# Shaping a minibinder against a bacterial NAD(P)H-dependent oxidoreductase

The target was a bacterial NAD(P)H-dependent oxidoreductase, or possibly one domain of it: MTCFKTGNACSFDDDFNLIAPAILEADAVVYTMPVYWYSIPAQIKGVIDRIFSLVVGGKDVAGKKMGLICCCEEHNPTVMDGVRIPIERTAALLKWDMVGQVLIPGVLNEREIKKTNGCKQAAELAHKF

The starting binder had 63 residues: MRAKRVPIIDLSSPDQGPVREEVPVFAIPVPARATPRERRLLRALHRLRERVARELARRNAAQ

Co-folded model of the target and the binder:
Amino acid sequence: MTCFKTGNACSFDDDFNLIAPAILEADAVVYTMPVYWYSIPAQIKGVIDRIFSLVVGGKDVAGKKMGLICCCEEHNPTVMDGVRIPIERTAALLKWDMVGQVLIPGVLNEREIKKTNGCKQAAELAHKF
Amino acid sequence: MRAKRVPIIDLSSPDQGPVREEVPVFAIPVPARATPRERRLLRALHRLRERVARELARRNAAQ
């Protein structure tokens, strides 16, 4: 199973080939995810890796705005470091402008998110695009 | 600062048509089999995503 043939994006039949045109055309991307095992969920990591494949294959993805929304069940916000730090680093590498982050610890469900200031932070994030 | 029109995409719906112009592209996991716990946490994340999307829609409609 090989995604890196000379000069081509991955030809494997997965969801990314359907998503890539939308990402390439977008002026902004917002990653939205929980923390799985102190890290980026595999589905999102796959998207990030394939964006990098597009860059290696010669596509220009620079100049986008981006944001991060992340929640975790544990109360210690450093649990989200394994999401936040790689996202910040890859955005910088891609020359994406990270305009803001909404990082909400200690939530298990929608009822709990309403008790935080997360919705206010989400609204503030929207204004930065 | 200019308002920007960006597509929405749902990673679990690869056969969606042309991009929607109201909000940023949101990359959010949609596991094929989610436990009830995972679904509850993802619903909280969708609440935040929806708030971003609604706020941008209000701004765009005010133009």
């Amino acid at each position: 199973m090989t995604c890196f043939k000379t000069g081509n994006a991955c030809s494997f039949d997965d969801d990314f080939n359907l998503i890539a045109p939308a990402i390439l055309e977008a002026d902004a991307v917002v990653y939205t995810m929980p923390v799985y095992w102190y890290s980026i969920p595999a589905q999102i990591k796959g998207v990030i890796d394939r964006i990098f494949s597009l860059v290696v294959g010669g596509k220009d993805v620079a100049g986008k705005k981006m944001g991060l929304i992340c929640c975790c069940e544990e109360h210690n916000p450093t649990v989200m470091d394994g999401v936040r730090i790689p996202i910040e680093r890859t955005a910088a590498l891609l020359k994406w402008d990270m305009v803001g982050q909404v990082l909400i610890p200690g939530v298990l469900n929608e009822r709990e998110i309403k008790k935080t200031n997360g919705c206010k932070q989400a609204a503030e994030l929207a204004h930065k695009f | 600062m200019r308002a920007k029109r960006v597509p929405i995409i749902d990673l679990s719906s690869p056969d969606q048509g042309p991009v929607r112009e109201e909000v940023p592209v949101f990359a959010i996991p949609v596991p094929a089999r989610a436990t009830p716990r995972e679904r509850r946490l993802l619903r909280a994340l969708h609440r935040l995503r929806e708030r971003v999307a609604r706020e941008l829609a209000r701004r765009n409609a005010a133009q």

The site combined a target strand, running through A28, V30 and T32, with a helical surface that included I113, A122 and A126. At the outset, the binder's second strand paired with that strand, while its helix stretched from target P34 to H127.

All structures and binding changes here were computed from modelled interfaces, not measured. Each trial mutated the best design so far, the incumbent.

## Trial 1: R40→Q

Engineered into the starting design, R40→Q loosened predicted binding. Glutamine on the binder's helix lay against target N109, as arginine had, but the pose shifted and binder P24 and V25 lost packing around the target strand. The local contacts did not explain why.

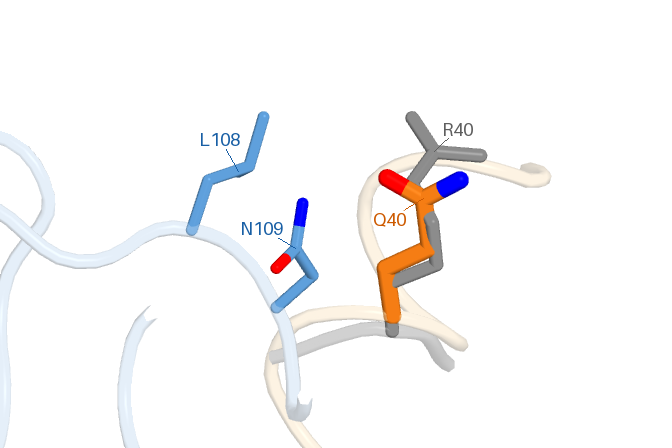
R40→Q beside target L108 and N109, with the old side chain gray, the new one orange and target residues blue. The close-ups each come from a single predicted structure, whose polar contacts are dashed; a bond that most other predictions lack is treated as absent in the text.

## Trial 2: P29→L

P29→L made predicted binding weaker. In the binder's second strand, proline had nestled among target M33, P34, P41 and I44. Leucine, whose backbone can donate a hydrogen bond, paired with target T32 and met Y31 and V47 instead. However, binder V25 lost its pairing with target A28, so the rearrangement may have cost more than it returned.

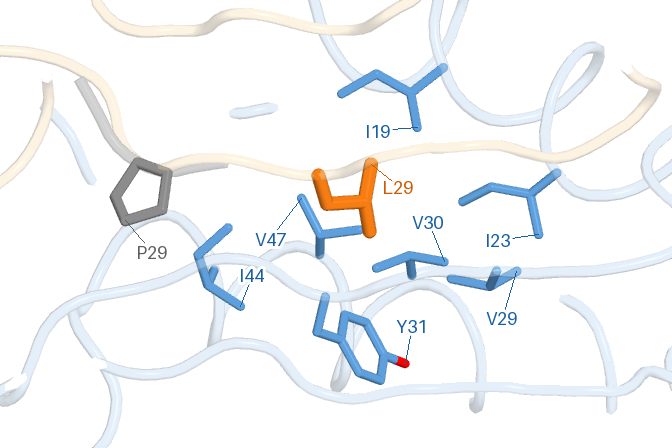
P29→L near target Y31, I44 and V47, with the old binder superposed on the new pose.

## Trial 3: I9→M

All told, the I9→M variant was predicted to bind more weakly. Methionine in the binder's first strand kept isoleucine's contact with target I19 and also reached I23. The pose moved, though, and lost packing at binder P24 and V25 may have outweighed the extra reach.

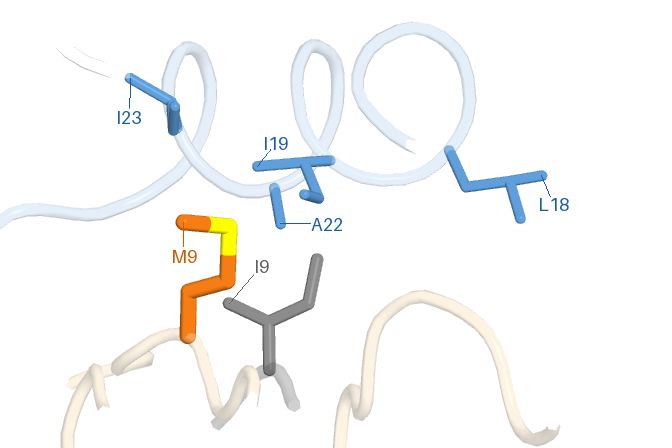
I9→M with target L18, I19, A22 and I23.

## Trial 4: I9→V

Relative to the incumbent, I9→V made the modelled interaction weaker. The smaller side chain traded target I19 for A22, and binder P24 slid into backbone pairing with target V30. Since both methionine and valine disturbed the pose, this position seemed sensitive to shape as well as hydrophobicity.

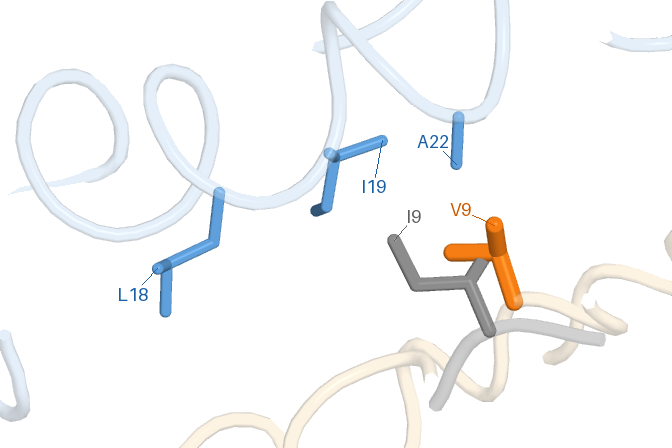
I9→V with target L18, I19 and A22.

## Trial 5: K4→E, V19→Y, F26→S, E38→K

Carrying K4→E, V19→Y, F26→S and E38→K, the binder was expected to attach less firmly. In a shifted pose, the loop tyrosine reached target Q43, but serine gave up phenylalanine's packing against target V30. Binder position 4 still had no lasting contact, and 38 still only grazed target Y36. Losing the aromatic ring was a plausible cost, though not tested alone.

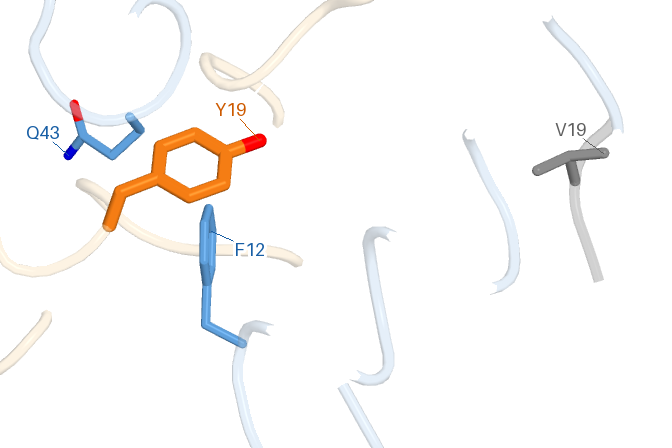
V19→Y near target F12 and Q43, with the old binder superposed on the new pose.

## Trial 6: L41→F, L42→F, R49→D, V52→E

The modelled combination of L41→F, L42→F, R49→D and V52→E appeared to impair binding severely. On the binder's helix, both leucines had rested on target P34, R49 had brushed target I69, and V52 had faced target A122 and A126. No reliable pose emerged. A carboxylate facing those alanines looked unfavorable, but any of the mutations could have contributed.

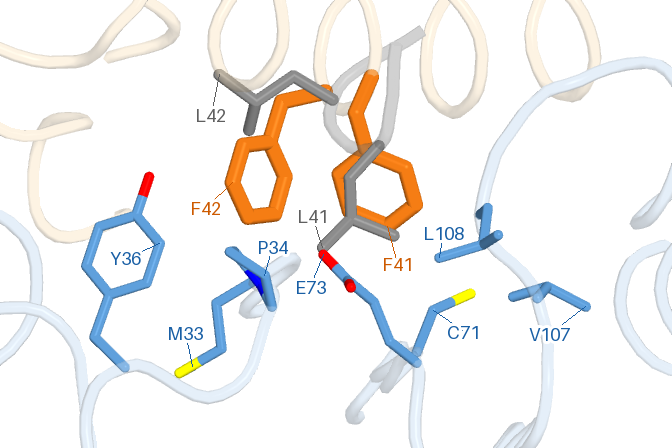
L41→F and L42→F, overlaid on the earlier pose, near target P34, Y36 and C71.

## Trial 7: L48→W

Introduced into the incumbent, L48→W greatly loosened predicted binding. This mid-helix leucine had fitted among target I69, I113, G118, C119 and A122. The variant could not be placed with confidence, suggesting that the hydrophobic hollow had no room for an indole ring.

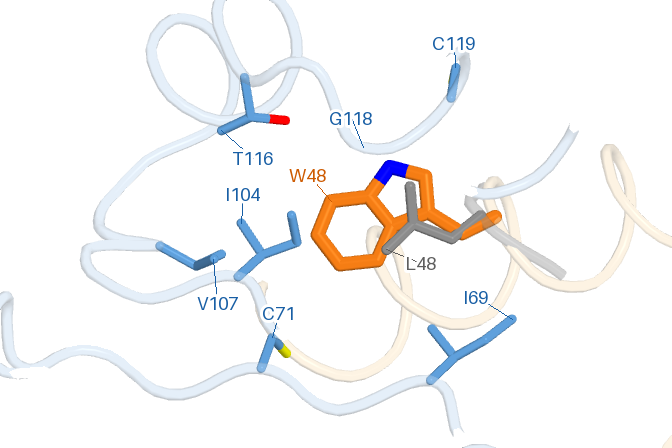
L48→W among target I69, C71, I104, G118 and C119.

## Trial 8: E55→R

E55→R made computed binding much weaker. Farther along the binder's helix, glutamate had lain across target A123, A126 and H127, hydrogen-bonding to the histidine. Arginine's length or positive charge may have been unwelcome, but there was no dependable pose to inspect. The starting design remained the incumbent.

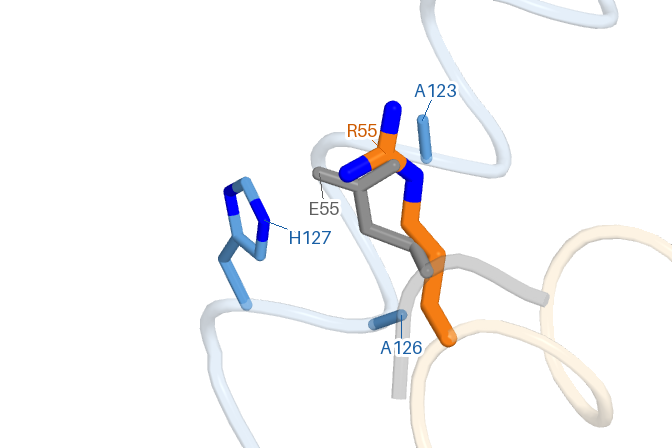
E55→R with target A123, A126 and H127.

## Trial 9: P7→V, L11→V, R40→S, V52→L

Overall, the variant with P7→V, L11→V, R40→S and V52→L was predicted to bind more strongly, and it became the incumbent.

The binder's first strand displaced its second along the target strand. Where binder P7 had made no lasting contact, valine paired with the backbone of target A28 and V30 and packed against A22 and A26. Removing proline frees a backbone NH, and valine favors strands, which may have encouraged the exchange. Binder position 11 moved from target I19 to P34 and I44, while binder R5 paired with target D27 and A28.

On the binder's helix, S40 replaced packing against target N109 with a hydrogen bond to the L108 backbone. Binder L52 kept valine's contact with target A126 and extended to V30, I69 and L125, plausibly filling that hydrophobic patch better. No mutation could be credited individually.

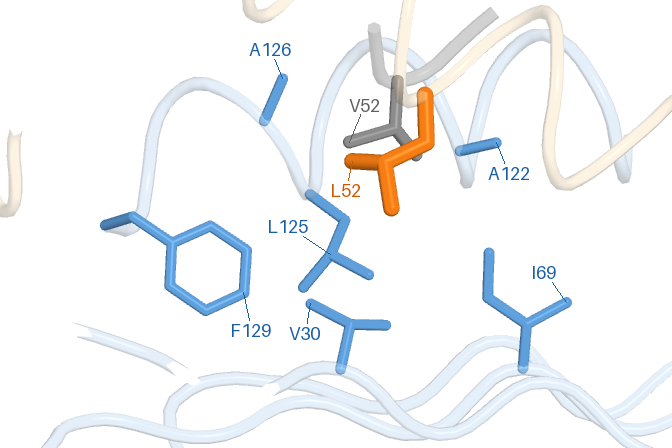
V52→L among target V30, I69, L125 and A126.

## Trial 10: V25→T, F26→L, R51→D, L52→K

Against the new incumbent, V25→T, F26→L, R51→D and L52→K made the predicted interaction far weaker, leaving no trustworthy pose. Binder V25 had been peripheral, but F26 had covered target L18, I19 and A22, and binder R51 had lain along target C119, A122 and A123. Burying lysine in place of binder L52 was a likely penalty, echoing the glutamate of trial 6, although neither charge was tested alone.

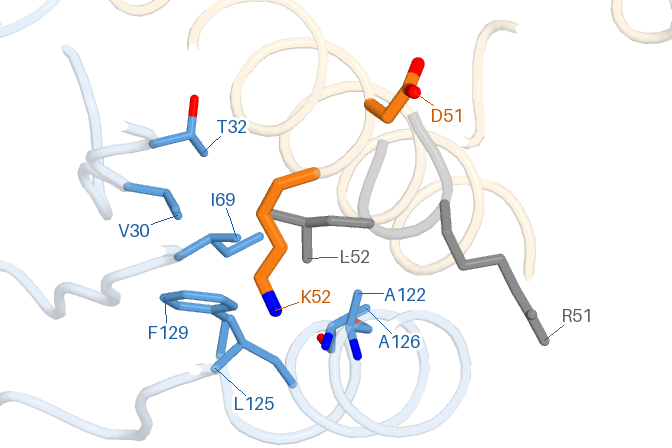
L52→K and R51→D, overlaid on the earlier pose, near target V30, I69, A122 and L125.

## Trial 11: V6→I, L41→F, E55→D, L56→F

With V6→I, L41→F, E55→D and L56→F, the binder was expected to attach about as firmly, so the incumbent stayed. Isoleucine added target V30, binder F41 spread onto target C72, E73 and V107, and binder F56 exchanged target A126 for F129. Meanwhile, the shorter aspartate lost target A126 and H127, and the hydrogen bonds to target L108 disappeared. Gains and losses may have cancelled.

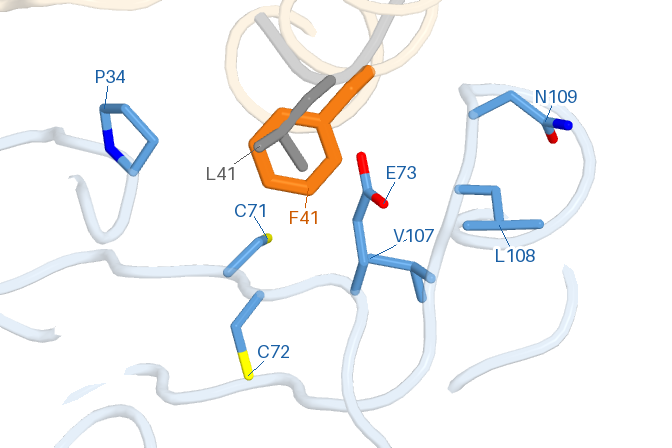
L41→F among target P34, C71, C72, E73, V107 and L108.

## Trial 12: A27→N

When modelled, A27→N appeared to enhance binding, and it was carried forward. Alanine in the binder's second strand had no persistent contact, and asparagine only brushed target F4. Elsewhere, binder R2 gained a salt bridge to target D27, and binder R5 and I9 met target A26 and I44 respectively, while binder L41 left target P34. The benefit may therefore have been indirect.

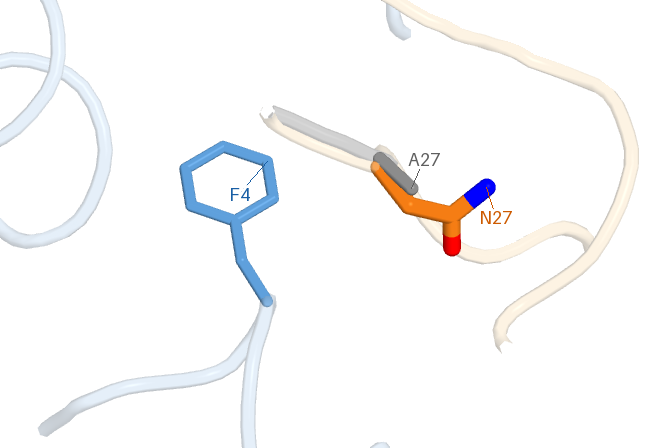
A27→N beside target F4.

## Trial 13: N27→R

Built into that incumbent, N27→R loosened predicted binding, so asparagine stayed. Arginine exchanged the glancing contact with target F4 for a hydrogen bond to the G7 backbone, while binder R5 lost target A26. These small changes offered no clear explanation.

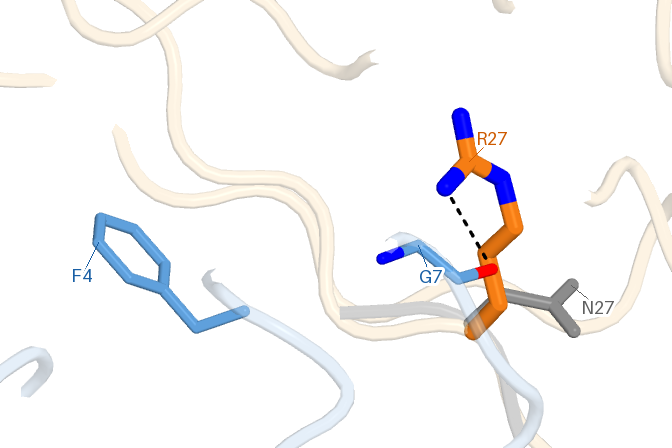
N27→R with target F4 and G7.

## Trial 14: L56→I

L56→I made essentially no difference to computed binding and was not kept. Late in the binder's helix, isoleucine retained target A126 and added F129, while binder L52 picked up target A122. This position seemed to tolerate different hydrophobic shapes.

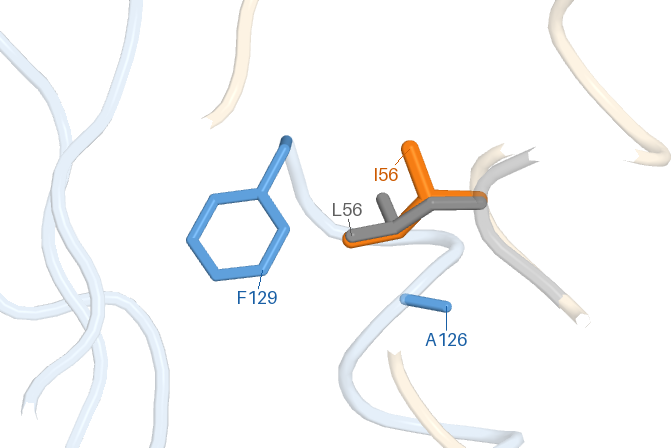
L56→I with target A126 and F129.

## Trial 15: D10→H

On balance, the D10→H variant was predicted to bind more strongly, and it became the incumbent. Both residues hydrogen-bonded to target T32 from the binder's first strand, so that bond did not explain the gain. At the binder's N-terminus, the M1 backbone bonded to target K65 and binder A3 settled against target D27 and F129, although binder R2 lost its salt bridge. That rearrangement, or removing a charge beside the paired strands, may have helped.

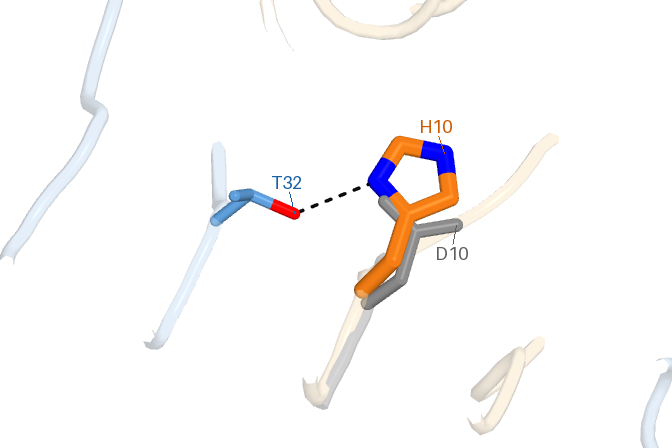
D10→H beside target T32.

## Trial 16: E55→M

Compared with the incumbent, E55→M left the modelled interaction about the same and was not retained. Methionine preserved the packing against target A123, A126 and H127 without the hydrogen bond. Here, a side chain's fit along that surface seemed to matter more than a negative charge.

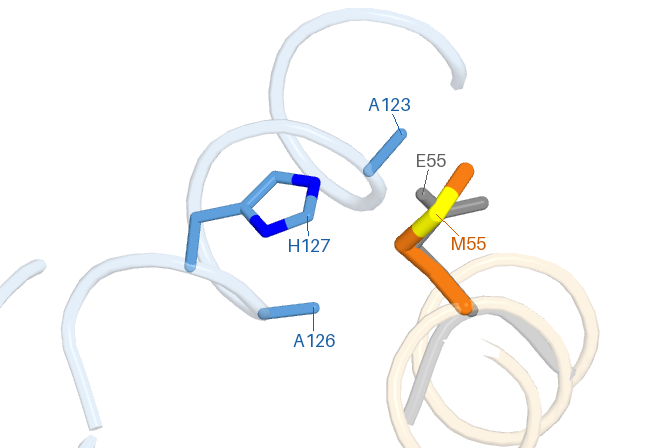
E55→M with target A123, A126 and H127.

## Trial 17: V11→H, G17→L, P29→N, P31→E

Bearing V11→H, G17→L, P29→N and P31→E, the binder was expected to attach far less firmly. Histidine kept valine's pairing with target T32 and its packing, even adding target Y36 and P41. The other mutated positions had little or no contact before or after, but binder M1 and A3 lost their hold. A polar ring in a hydrophobic spot, or backbone changes from replacing glycine and prolines, might have been responsible; the contacts alone did not explain so large a drop.

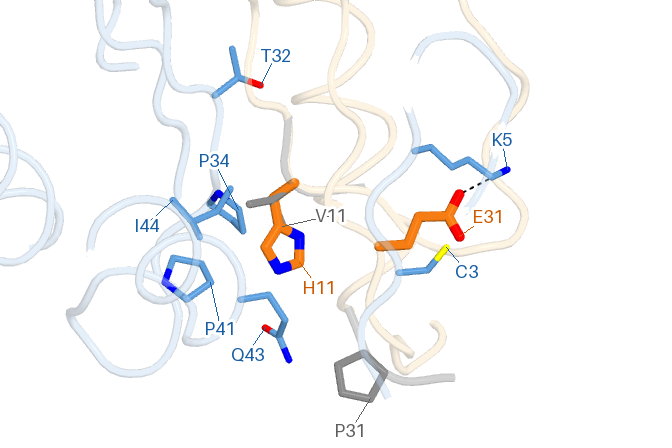
V11→H and P31→E near target T32, P34, P41, Q43 and I44.

## The final design

The best design came from trial 15. It carried P7→V, D10→H, L11→V, A27→N, R40→S and V52→L, and was predicted to bind far better than the start, with a confidently modelled interface.

Its sequence was: MRAKRVVIIHVSSPDQGPVREEVPVFNIPVPARATPRERSLLRALHRLRERLARELARRNAAQ

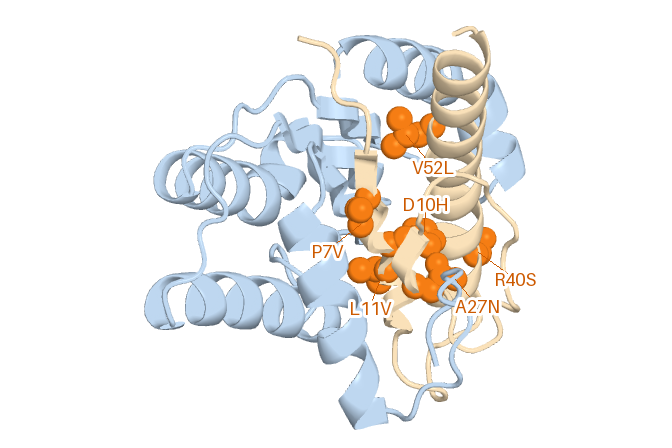
The final complex, with the target pale blue, the binder pale orange and side chains that differ from the start as orange spheres.

## What this target wants

The predictions favored a binder strand, spanning positions 5 to 11, paired with target D27 through T32. Its β-branched hydrophobic residues at 7, 9 and 11 supplied packing, supported by binder F26 against target L18, I19 and A22. Histidine at binder position 10 and asparagine at 27 each helped, for uncertain reasons.

Along the binder's helix, the favored design placed leucines at 41, 45, 48 and 52 against hydrophobic target surface. Around them, binder S40 bonded to the target L108 backbone, and binder R37 and R47 formed salt bridges with target E73 and E110 respectively. Binder position 55 accepted glutamate or methionine, and 56 leucine or isoleucine.

The predictions argued most clearly against tryptophan at 48 and arginine at 55. Less directly, since those mutations came in groups, they also disfavored a charge at 52 and histidine at 11.